# Substitutions in an antibody Fv modelled against a ribonuclease P protein

The target is the ribonuclease P protein component from unclassified Anaerolineae.

Target sequence: MERRHRLTCSRQFQEVRRRGRSWSHPLLVLLALGNSLPYSRFGFLVGKRIGKAVMRNRVKRWMREAMRSRLADVFPGWDVVLIARAPIVRADLSNIKQALDSLLRQAGLMPEMPKTPHVTK

Starting Fv, with VH and VL each numbered sequentially: VH: QVQLQESGPGLVKPSETLSLTCTVSGGSIEIYEWSWIRQPPGKGLEWIGYIDDKGISDYNPSLKSRVTISVDTAKNQFSLNLNSVTAADTAVYYCARESMHIIGPSDYYEYMDVWGQGTPVTVSS VL: DIVMTQSPLSLPVTPGEPASMSCRSSQSLLASNGNNYLDWYLQKPGQSPQLLIYLASNRFSGVSDRFSGSGSGTNFTLKISRVEAEDVGVYYCMQGLEEPLTFGPGTKVDIK

All structures and binding outcomes described here are computational predictions, and none has been measured.

## Design 1: VH p.Ile56Ser

The binder with VH p.Ile56Ser is predicted to be a much stronger hit than the starting Fv. In CDR-H2, the isoleucine lies against target Arg85 and Pro87, whereas the smaller, polar serine reaches only Pro87. VH Asp52 now packs against Arg85 in place of VH Lys54, and VH Ile31 settles onto target Ser22 and Val29, although VH Glu98 and Ile102 lose contacts with target Lys48 and Ser10, respectively. Removing a branched side chain may let the neighbouring loops seat more comfortably. This design becomes the template, the best so far and the basis for further substitutions.

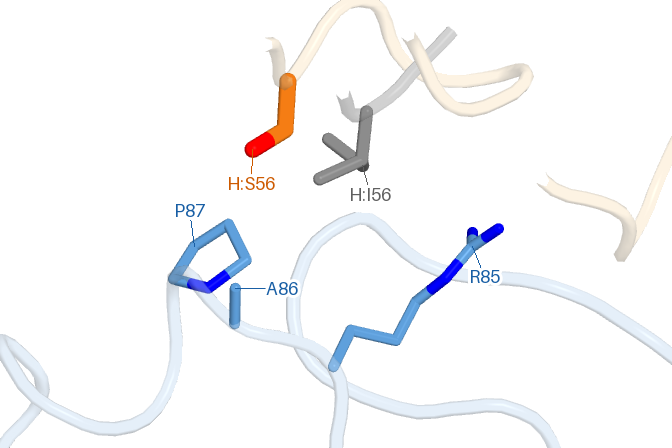
VH p.Ile56Ser near target Arg85, Ala86 and Pro87, with the old side chain in gray, the new one in orange and target residues in blue. Each close-up shows one of several predicted models, with close polar atoms joined by dashes; some don't hold up in repeat predictions, and the text doesn't count them.

## Design 2: VL p.Ala31Asp and p.Glu99Asp

As a variant of the template, the design with VL p.Ala31Asp and p.Glu99Asp is a stronger predicted binder. The CDR-L1 alanine has no stable contact with the target, but aspartate forms a salt bridge with its Arg56. In CDR-L3, the shorter acid at position 99 preserves the bridge to target Arg49, while VH Glu33 stops packing against that arginine. The new charge pair is the likelier source of the gain, though neither substitution is tested alone. Both are carried into the template.

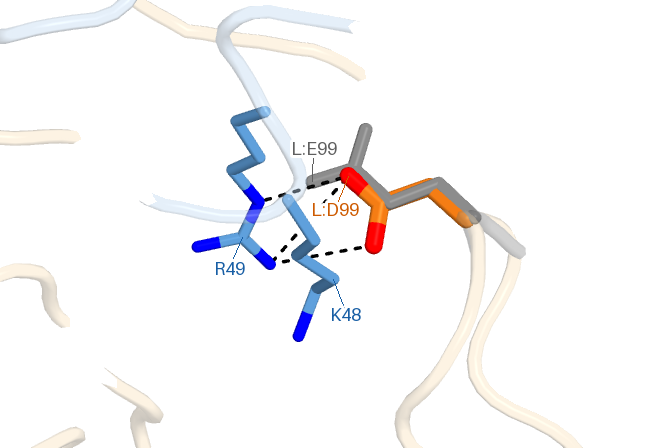
VL p.Glu99Asp beside target Lys48 and Arg49.

## Design 3: VH p.Tyr32Trp, p.Tyr108Asp and p.Glu110Tyr with VL p.Asp31Glu

According to the prediction, VH p.Tyr32Trp, p.Tyr108Asp and p.Glu110Tyr, together with VL p.Asp31Glu, make the binder far worse at holding the target. VH Tyr108, in CDR-H3, covers target Leu45, Val46, Gly47 and Ile83 and hydrogen bonds to the backbone of Val46 and Ala84; aspartate retains contact only with Val46. Tyrosine at VH 110 rests on target Gly47 but gives up the salt bridge to Arg49.

Meanwhile, VH Trp32 packs against target Arg17, which tyrosine only grazes, and VL Glu31 keeps the bridge to target Arg56 while reaching Ala53. VH Asp107 loses its own bridge to Arg56. The CDR-H3 losses probably outweigh the additions, and the template is retained.

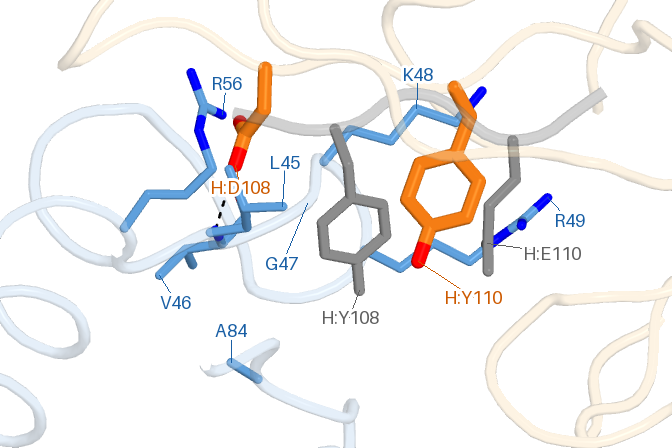
VH p.Tyr108Asp and p.Glu110Tyr with target Leu45 to Arg49, Arg56 and Ala84.

## Design 4: VH p.Tyr50Lys and VL p.Leu101Pro

The binder with VH p.Tyr50Lys and VL p.Leu101Pro is a much weaker predicted hit than the template. The CDR-H2 tyrosine packs against target Arg49, whereas lysine brings a positive charge close to it. VH Glu33 loses its bridge to that arginine, and VH Tyr108 its backbone pairing with target Val46, despite new contacts at target Cys9, Gln14 and Lys48. Leucine and proline at VL 101 both barely reach the target. Charge repulsion is a plausible cause, although proline could also distort CDR-L3. Neither substitution is kept.

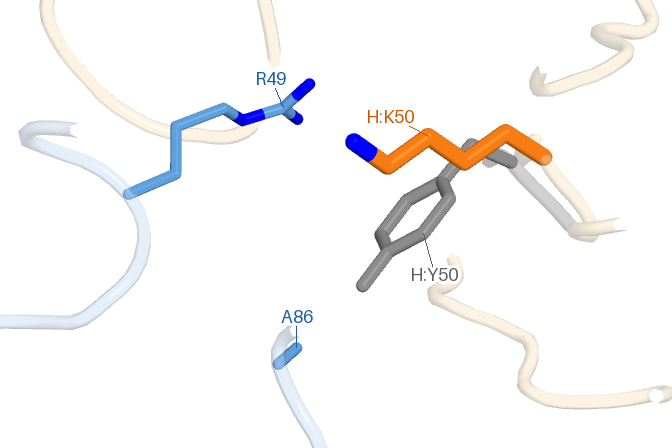
VH p.Tyr50Lys near target Arg49 and Ala86.

## Design 5: VL p.Asp31Glu and p.Leu101Met

As a variant of the template, the design with VL p.Asp31Glu and p.Leu101Met is expected to bind about equally well. Glutamate preserves the salt bridge to target Arg56, and methionine, like leucine, only brushes target Lys48 and Arg49. VL Ser32 gains a hydrogen bond to Arg56 and VL Asp99 a bridge to Lys48, while the VH Asp107 bridge to Arg56 disappears. Either acid thus seems acceptable at VL 31. The template stands.

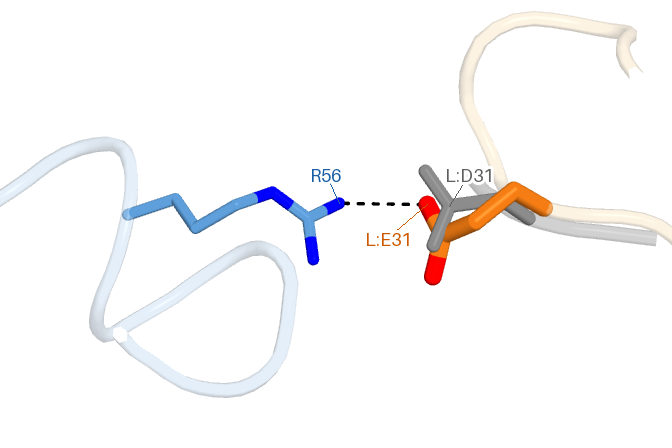
VL p.Asp31Glu beside target Arg56.

## Design 6: VH p.Tyr50Ser, p.Gly104Leu and p.Ser106Asn with VL p.Glu98Arg

According to the prediction, VH p.Tyr50Ser, p.Gly104Leu and p.Ser106Asn, combined with VL p.Glu98Arg, leave the binder far less able to hold the target. The complex cannot be modelled with confidence, so only the original contacts can be described. VH Tyr50 lies against target Arg49, the VH Gly104 backbone bonds to target Ser10, and VH Ser106 engages the target's Val46 backbone and Lys60. VL Glu98 sits at the margin of target Lys48 and Lys52. Lost packing, crowding in CDR-H3 and charge reversal near the lysines could each contribute. None of these substitutions is adopted.

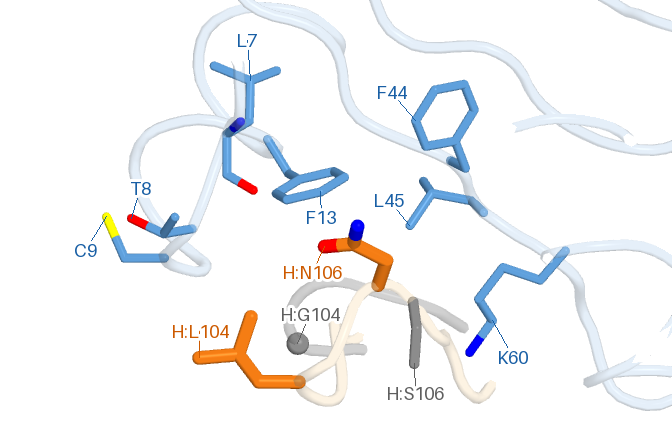
VH p.Ser106Asn and p.Gly104Leu with target residues including Cys9, Phe13, Leu45 and Lys60.

## Design 7: VH p.Glu33Asp

The binder with VH p.Glu33Asp is predicted to be a hit comparable to the template. Both acids form a salt bridge from CDR-H1 to target Arg49, suggesting that the pairing tolerates a side chain shorter by one methylene group. The template keeps glutamate.

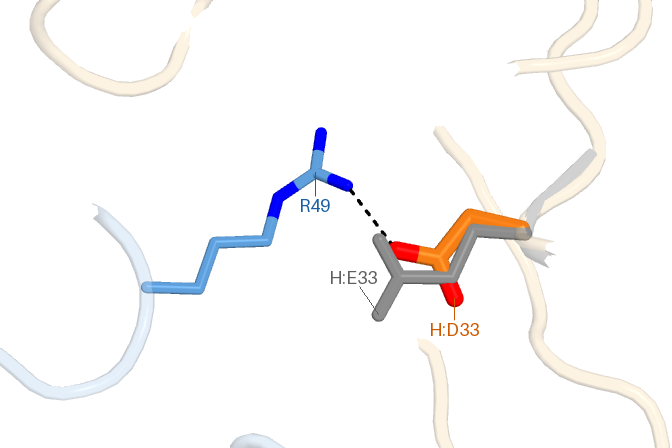
VH p.Glu33Asp beside target Arg49.

## Design 8: VL p.Leu101Ala

As a variant of the template, VL p.Leu101Ala is about as effective a binder in the model. Alanine gives up leucine's glancing contact with target Lys48 and Arg49, and VL Asp99 gains a bridge to Lys48. The leucine side chain therefore appears to contribute little. The template is unchanged.

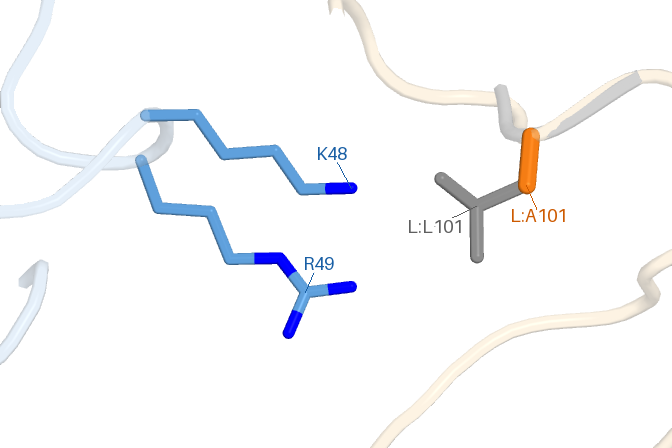
VL p.Leu101Ala near target Lys48 and Arg49.

## Design 9: VH p.Tyr108Ser

According to the prediction, VH p.Tyr108Ser makes the binder worse at holding the target. Serine barely reaches target Gly47, losing the tyrosine's packing over Leu45, Val46 and Ile83 and its hydrogen bonds to the Val46 and Ala84 backbone. The VH Asp107 bridge to target Arg56 also goes. This isolated substitution supports the inference from design 3 that a small polar residue cannot replace a ring spread across these strands. Tyrosine stays in the template.

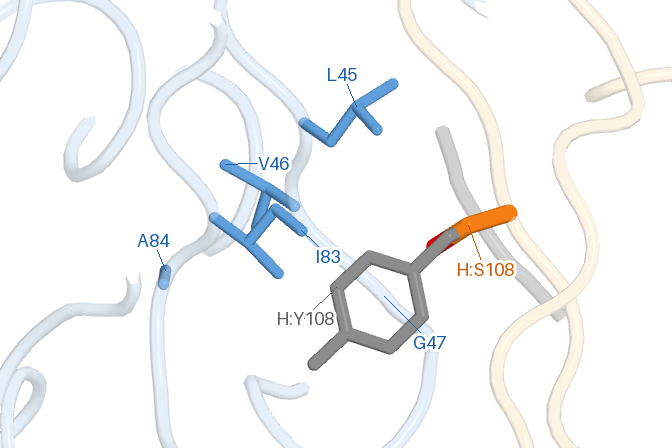
VH p.Tyr108Ser with target Leu45, Val46, Gly47, Ile83 and Ala84.

## Design 10: VH p.Ile31Phe and p.Lys54Phe

The binder with VH p.Ile31Phe and p.Lys54Phe is a weaker predicted hit than the template. In CDR-H1, Phe31 adds target Trp23 and Ser24 to the isoleucine's contacts with Ser22 and Val29. In CDR-H2, Phe54 keeps the lysine's contacts with target Ser24, His25 and Pro26 and adds Arg85. However, VH Asp52 no longer packs against Arg85, VH Asp53 loses its hydrogen bond to Ser24, and VH Asp107 its bridge to target Arg56. The rings may displace useful polar neighbours, and the pair is not carried forward.

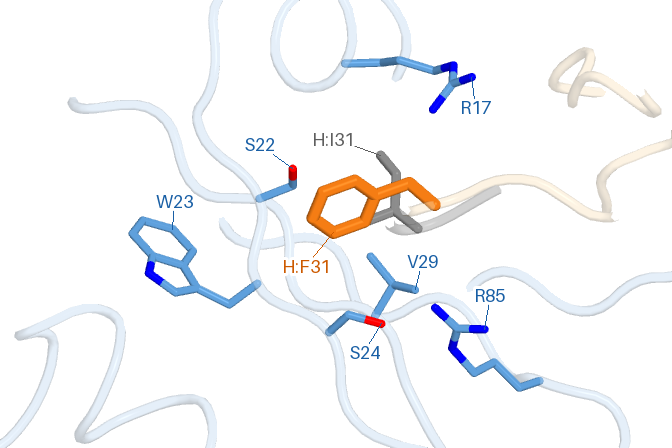
VH p.Ile31Phe near target Arg17, Ser22 to Ser24, Val29 and Arg85.

## Design 11: VH p.Pro105Lys

As a variant of the template, VH p.Pro105Lys is expected to be a similarly effective binder. The CDR-H3 proline packs against target Thr8 and Phe13; lysine does likewise and also reaches Cys9. Its aliphatic stem may stand in for the proline ring, with no evident net cost from the charge. The template retains proline.

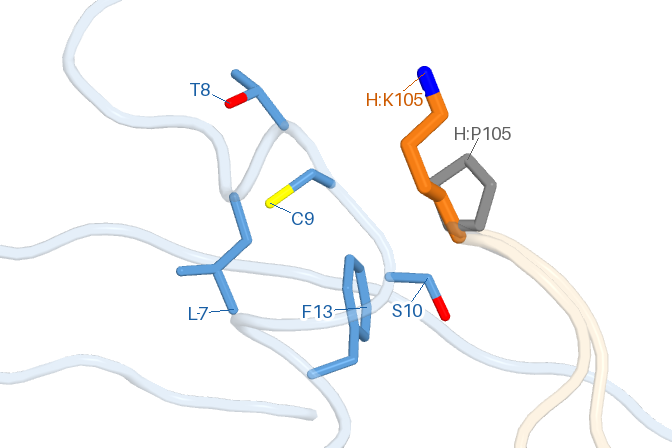
VH p.Pro105Lys with target Leu7 to Ser10 and Phe13.

## Design 12: VH p.Gly104Ser

According to the prediction, VH p.Gly104Ser leaves the binder's hold on the target about the same. The glycine's backbone hydrogen bond to target Ser10 gives way to faint contact with Ser10 and Leu45, while VH Pro105 gains packing against target Cys9. The VH Asp107 bridge to target Arg56 is lost, as in design 5, so its absence alone is unlikely to explain the weaker designs. The template stays as it is.

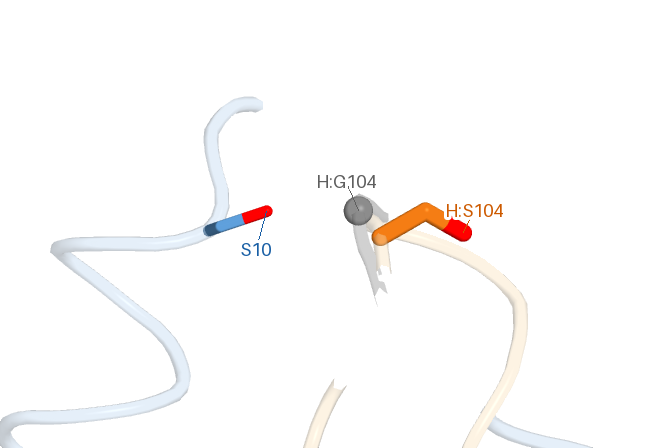
VH p.Gly104Ser beside target Ser10.

## Design 13: VH p.Glu33Gln and p.Tyr50Asn

The binder with VH p.Glu33Gln and p.Tyr50Asn is predicted to be a weaker hit than the template. Neutral glutamine cannot maintain the salt bridge to target Arg49, and asparagine, unlike the tyrosine packed against that arginine, makes no lasting contact. VL Asp31 and Tyr37 engage target Lys48, but the backbone hydrogen bonds from VL Gly96 to Lys48 and from VH Tyr108 to target Val46 are lost. Poorer enclosure of Arg49 probably matters, though the two substitutions cannot be separated. Both are set aside.

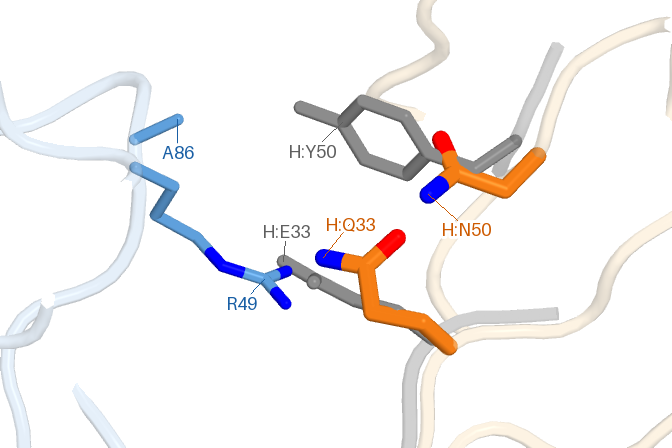
VH p.Tyr50Asn and p.Glu33Gln near target Arg49 and Ala86.

## Design 14: VH p.Glu33Asp, p.Asp52Tyr, p.Met100Ile and p.Pro105Val

As a variant of the template, the design with VH p.Glu33Asp, p.Asp52Tyr, p.Met100Ile and p.Pro105Val is a stronger predicted binder. In CDR-H2, Tyr52 gives up the aspartate's salt bridge to target Arg85 but packs against His25, Pro26, Val29 and Arg85 and hydrogen bonds to the His25 backbone. VH Asp53 also loses its bridge to Arg85, which now pairs with VH Asp33 and Glu110 and hydrogen bonds to VH Tyr108. Asp33 still bridges to target Arg49.

In CDR-H3, Ile100 keeps the methionine's packing against target Ile83 and adds a backbone hydrogen bond to Arg17. Val105 stays on target Phe13, exchanging Thr8 for Cys9. Since p.Glu33Asp alone makes little difference, the gain presumably depends on the other substitutions or on their combination. All four are carried forward.

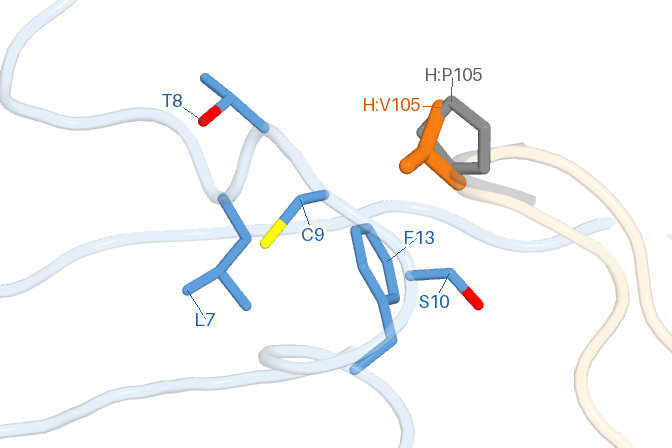
VH p.Pro105Val with target Leu7 to Ser10 and Phe13.

## The resulting Fv

Design 14 is the best overall, with a confidently modelled interface and much stronger predicted binding than the starting Fv. It combines the substitutions of designs 1, 2 and 14.

Final sequence: VH: QVQLQESGPGLVKPSETLSLTCTVSGGSIEIYDWSWIRQPPGKGLEWIGYIYDKGSSDYNPSLKSRVTISVDTAKNQFSLNLNSVTAADTAVYYCARESIHIIGVSDYYEYMDVWGQGTPVTVSS VL: DIVMTQSPLSLPVTPGEPASMSCRSSQSLLDSNGNNYLDWYLQKPGQSPQLLIYLASNRFSGVSDRFSGSGSGTNFTLKISRVEAEDVGVYYCMQGLEDPLTFGPGTKVDIK

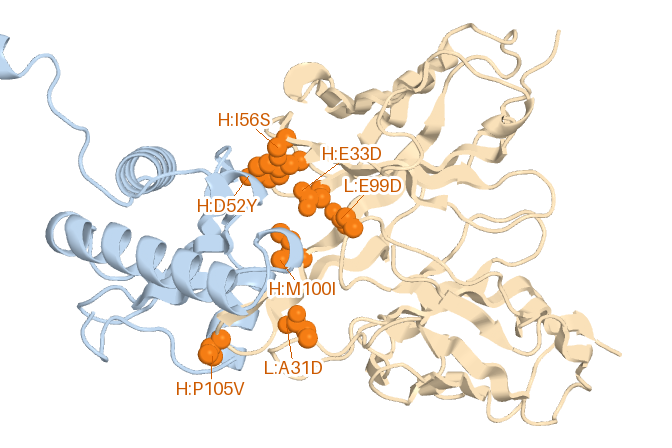
The whole final complex, with the target in pale blue, the binder in pale orange and side chains that differ from the start as orange spheres.

## What the predictions favor against this target

The predictions favor acids facing the target's arginines: VH Asp33 and Glu110 between Arg49 and Arg85, VH Glu98 and VL Asp99 at Arg49, and either acid at VL 31 for Arg56. Tyrosines supply broad packing, with VH Tyr108 across the strands bearing target Leu45, Val46 and Ile83, VH Tyr50 against Arg49 and, in the best combination, VH Tyr52 beside His25 and Pro26. Aliphatic residues at VH 31, 100 and 102 cover target Val29, Ile83 and Phe13, respectively, while serine is preferred to isoleucine at VH 56. VL 101 tolerates alanine or methionine, VH 104 serine, and VH 105 lysine or valine.

The clearest change to avoid is a small polar replacement for VH Tyr108. Evidence from combined substitutions also argues against placing positive charge near target Arg49, stripping away that arginine's acidic and aromatic partners, or introducing phenylalanine at both VH 31 and 54.